# A Minibinder Against a Mesorhizobium Carbohydrate Kinase

The target was a carbohydrate kinase from Mesorhizobium. Its binding site consisted of a short strand, the loops on either side of it and part of a nearby helix.

Target sequence: MKSSRILAIGGAHIIRHGRITGSFTPGEFNPGVMREDVGGDAFNAARIVIRHGDSASLISVRGGDVVGETVSCAIAAEGISDLSVIFLDRKTPSRTVLLDSDHRLIAELDDTALYDLVFPKQMRRSKMREAVAQSDAILCDAAMPAAALEKLATLAAGKPLFAIAESSTRILRFANLLPELACLFMKREGAIVLSGDRGKSEIASIAEELRERGLACGIIMEDDGTTVGFDRKSLFSIRALDPAYSLAALAGATIVALMRGLPMREALSATSPAQEPGTHLPARKPAS

Starting minibinder, 64 residues: GERERLIRGIVQQVRAYDRLHAEQQATDPPTHVYRLERLRGKTAAELRAILAPAELYYAKLAAR

In the starting design, binder residues T31 to V33 formed a strand whose backbone hydrogen-bonded to target S84, I86 and L88. Binder R35, R38 and K42 gathered around target D89, while the binder's third helix met target V66, E69 and L88.

All structures and outcomes described here were computed, and none was measured in an experiment. Each candidate carried one substitution in the working design, the best binder up to that point, and was compared with it.

## The paired strand and the third helix

The first candidate carried V33T, and computed binding went down. Binder V33 had rested against target V85 and F87 while its backbone hydrogen-bonded to I86 and L88. Threonine has a similar branched shape, with a hydroxyl in place of one methyl group. The variant could not be placed reliably on the target, so no new contacts were available to explain the loss. Valine was retained.

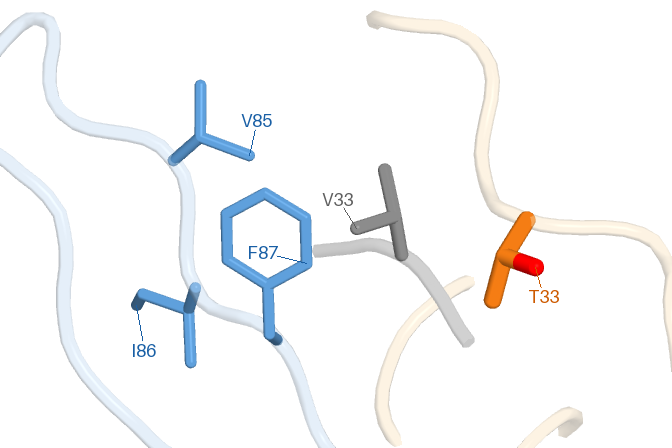
Binder V33T, overlaid on the earlier design's pose near target V85, I86 and F87, with the old side chain in gray, the new one in orange and target residues in blue. Only one of the repeated predictions is pictured each time, with dashes for its possible hydrogen bonds; the text follows the consensus of the predictions, so the two can differ.

With P53F, in the binder's third helix, the modelled interaction got stronger. Proline had touched only target V66, whereas phenylalanine extended across G64, D65 and V66. Elsewhere, binder Y57 came into contact with target I86, and binder L39 parted from target D89. The ring probably helped by covering more surface, and removing a proline may also have steadied the helix. P53F was carried forward.

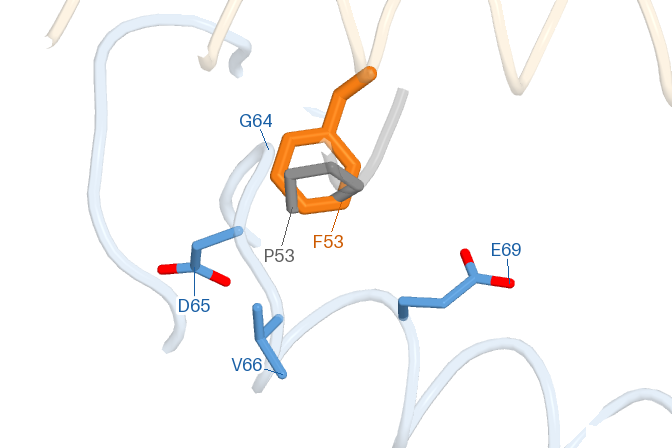
Binder P53F beside target G64, D65, V66 and E69.

Y34N, in the loop just after the binder's strand, sent computed binding sharply down. Tyrosine had lain against target D89, and the small, polar asparagine could plausibly replace little of the ring's broad surface. That reading remained tentative, because the variant had no dependable predicted position on the target. The working design kept Y34.

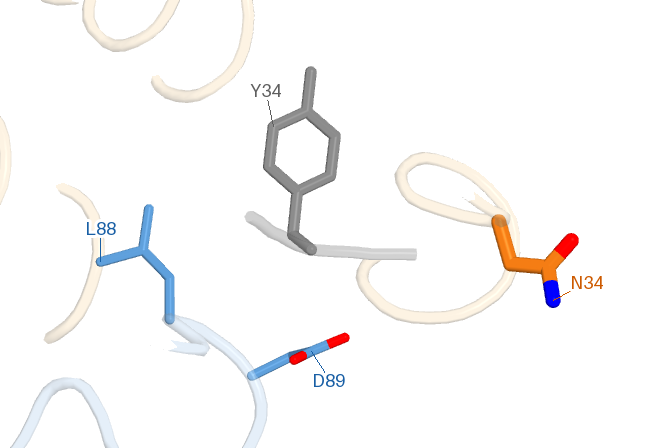
Binder Y34N, overlaid on the earlier design's pose, with target L88 and D89.

V33T was then made in the design containing F53, and this candidate was expected to be a stronger binder. Threonine preserved the backbone hydrogen bonds to target I86 and L88 and the contact with F87, but gave up the contact with V85. These contacts did not explain the gain. The contrast with the first candidate suggested that a substitution's effect can depend on the rest of the binder. T33 entered the working design.

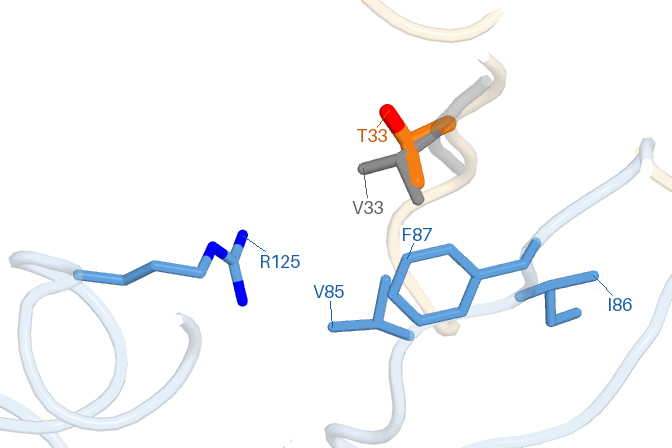
Binder V33T with target V85, I86, F87 and R125.

## The loops flanking the binder's strand

When Y34W was introduced, the modelled interaction got much weaker. In this working design, tyrosine touched both target L88 and D89, but tryptophan reached only L88. Binder I50 also lost its contact with target L88, although binder T33 gained one with target V85. An aromatic ring alone was evidently insufficient, and the bulkier indole may have disturbed the fit around L88. The substitution was dropped.

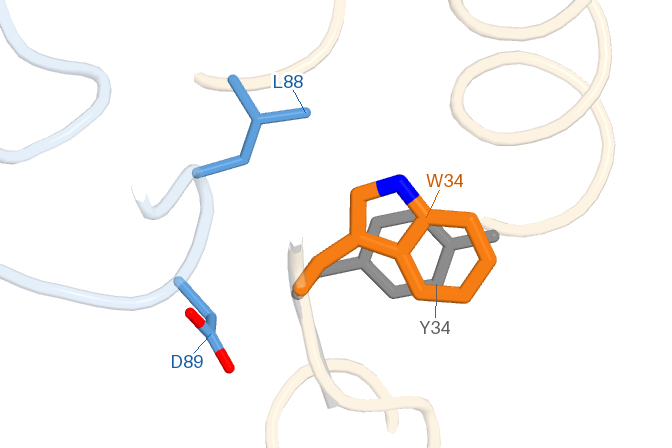
Binder Y34W next to target L88 and D89.

Computed binding went up with R35S, at the next position in the same binder loop. Arginine and serine both hydrogen-bonded to target D89 through their backbone, so that contact did not account for the difference. In the starting design, R35 had lain near the similarly charged target R90. Reduced repulsion was therefore conceivable, though that close approach was no longer evident just before this substitution. S35 was kept.

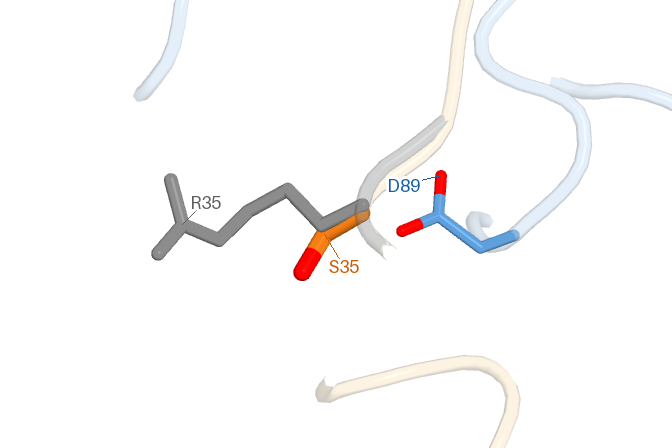
Binder R35S beside target D89.

P29V, in the loop before the binder's strand, made the modelled interaction stronger. Proline had only grazed target D82, whereas valine formed a backbone-to-backbone hydrogen bond with it. Proline lacks an amide hydrogen and restricts the shape of the chain, so replacing it probably let the backbone pairing extend into this loop. V29 became part of the working design.

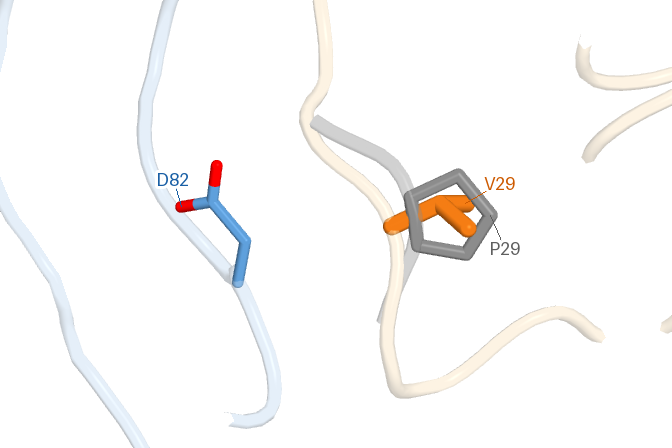
Binder P29V beside target D82.

## Along the target segment from D82 to L88

The candidate with A54L, in the third helix, was expected to be a weaker binder. Alanine had made no lasting contact with the target, while leucine reached L88. Neighboring binder F53 left target V66 and met I86 and L88 instead, and binder T33 picked up target V85. The added bulk seemed to redirect F53 from a more favorable position, at a cost the new contacts did not repay. Alanine stayed.

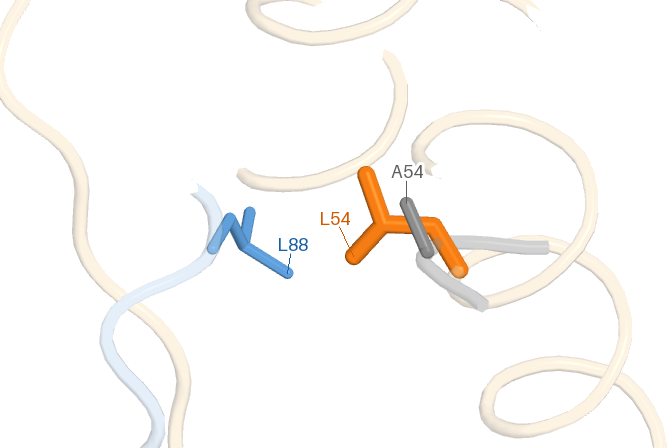
Binder A54L with target L88.

With P30D, immediately before the binder's strand, computed binding went down steeply. Proline had nestled against target D82 and I86. Aspartate formed a salt bridge with target R62, touched S84 and I86, and made a backbone hydrogen bond with D82, but it also brought its negative charge close to that of D82. Binder D28 and V29 both lost their backbone hydrogen bonds to that target residue. Repulsion and the loss of proline's rigidity may each have rearranged the loop. P30 was retained.

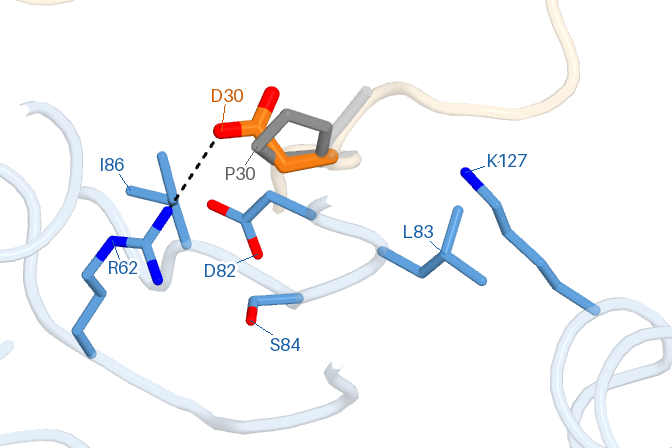
Binder P30D among target R62, D82, L83, S84, I86 and K127.

## Around target L88 and D89

S35N left computed binding about the same. Like serine, asparagine at this binder loop position hydrogen-bonded to target D89 through its backbone, which may explain why either small, neutral side chain served. The working design kept S35.

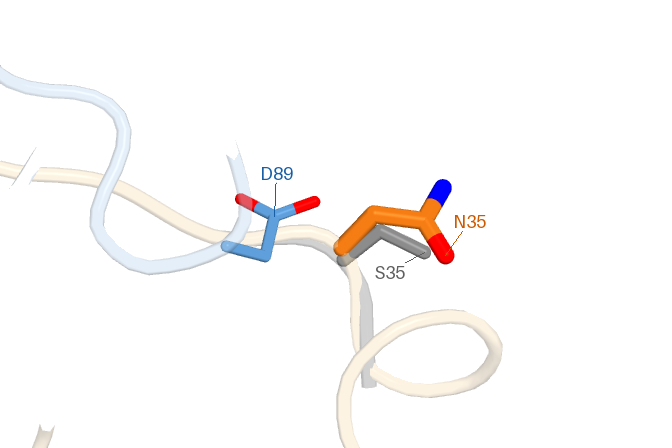
Binder S35N beside target D89.

The modelled interaction was also essentially unchanged by L36P, in the binder's second helix. Neither leucine nor proline made a persistent contact with the target. Proline often disrupts helices but is more easily accommodated at their beginning, where this residue sat. The substitution was not carried forward.

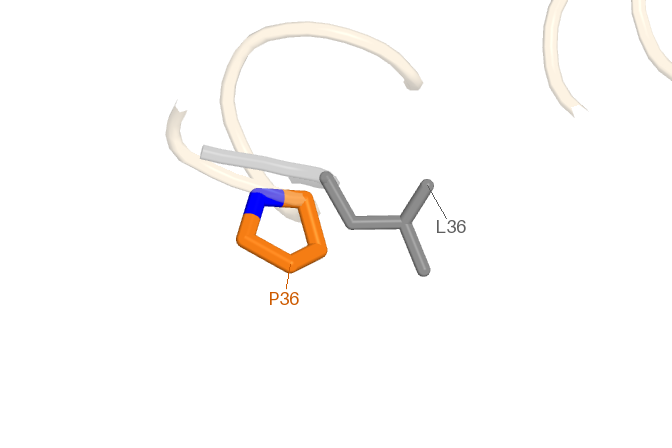
Binder L36P, with no target residue close enough to be drawn.

I50W, in the third helix, gave a candidate expected to be a much weaker binder. Isoleucine had leaned against target L88. Tryptophan touched both L88 and D89 and hydrogen-bonded to the backbone of L88, but binder K42 lost its contact with target D89, including a hydrogen bond to that residue's backbone. The large ring probably displaced a more useful interaction than those it supplied. I50 stayed in place.

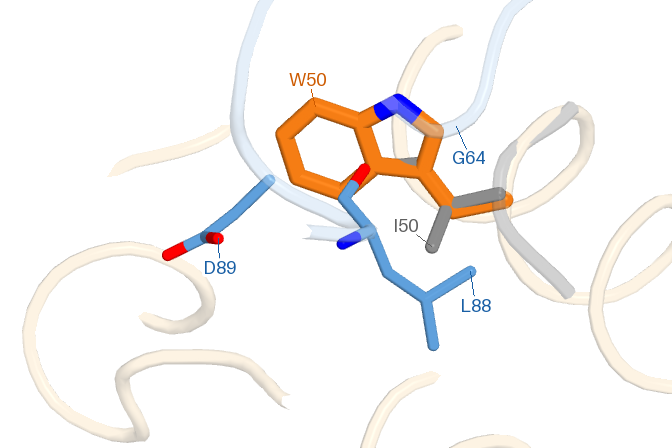
Binder I50W with target G64, L88 and D89.

Y34H made the modelled interaction weaker. Whereas tyrosine had spanned target L88 and D89 from the loop after the binder's strand, histidine met only L88, and binder H32 lost its own contact with L88. As with asparagine and tryptophan, the result suggested that tyrosine's particular size and shape suited this surface. Y34 was retained.

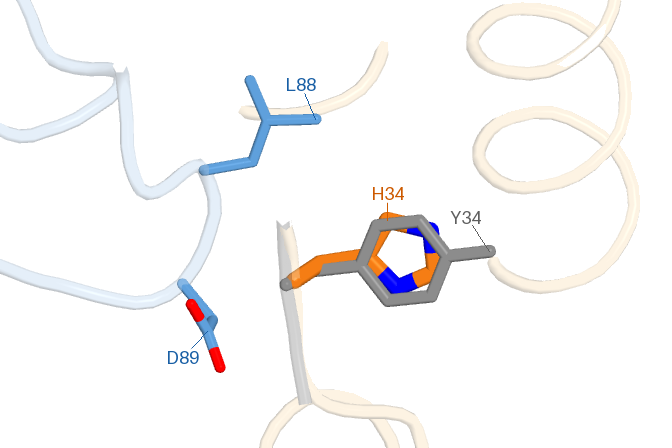
Binder Y34H next to target L88 and D89.

With T33V, which returned valine to the binder's strand, computed binding held roughly steady. Valine regained the contact with target V85 and kept both the contact with F87 and the backbone hydrogen bonds to I86 and L88. Threonine had thus ranked below, above and level with valine in different backgrounds, a pattern the contacts did not explain. The working design kept T33.

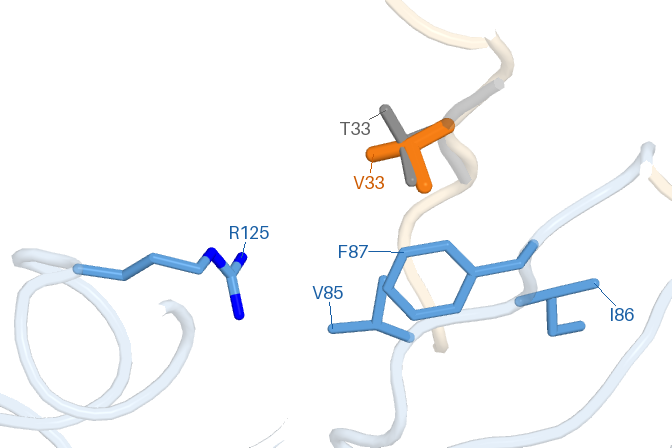
Binder T33V with target V85, I86, F87 and R125.

## The interface as a whole

The best design overall combined P29V, V33T, R35S and P53F. It was expected to be a much stronger binder than the starting design, and its interface was predicted with confidence.

Final sequence: GERERLIRGIVQQVRAYDRLHAEQQATDVPTHTYSLERLRGKTAAELRAILAFAELYYAKLAAR

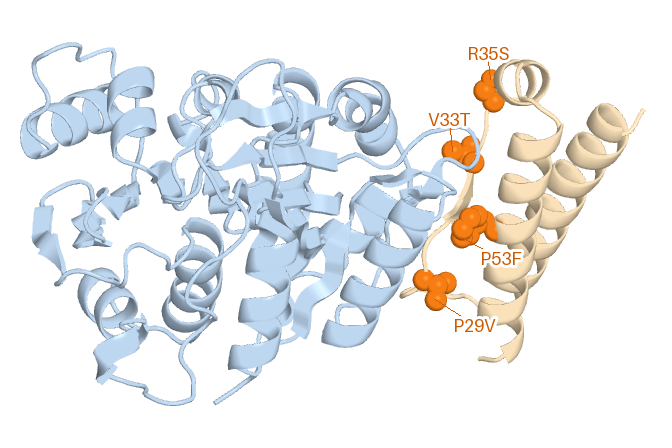
The whole final complex, with the target in pale blue, the binder in pale orange and the side chains that differ from the start as orange spheres.

The predictions favored a binder whose backbone followed the target's strand and adjoining loops, with binder D28 and V29 bonded to target D82, binder T31 to target S84 and I86, and binder T33 to target I86 and L88. Along this stretch of the binder, they preferred valine to proline at 29, proline to aspartate at 30, and tyrosine to every alternative tried at 34. Position 33 accepted threonine or valine in the final background, and position 35 did best with a small, neutral, polar residue.

In the binder's third helix, the predictions favored phenylalanine at 53, lying over target G64 to V66, together with isoleucine at 50 and a small alanine at 54. Binder R38 and K42 engaged target D89, and binder K60 formed a salt bridge with target E69, although these positions were never varied. The changes to avoid, by the same predictions, were a negative charge at binder position 30 beside target D82, replacement of binder Y34, and extra bulk near target L88 that gained contacts at the expense of neighboring residues.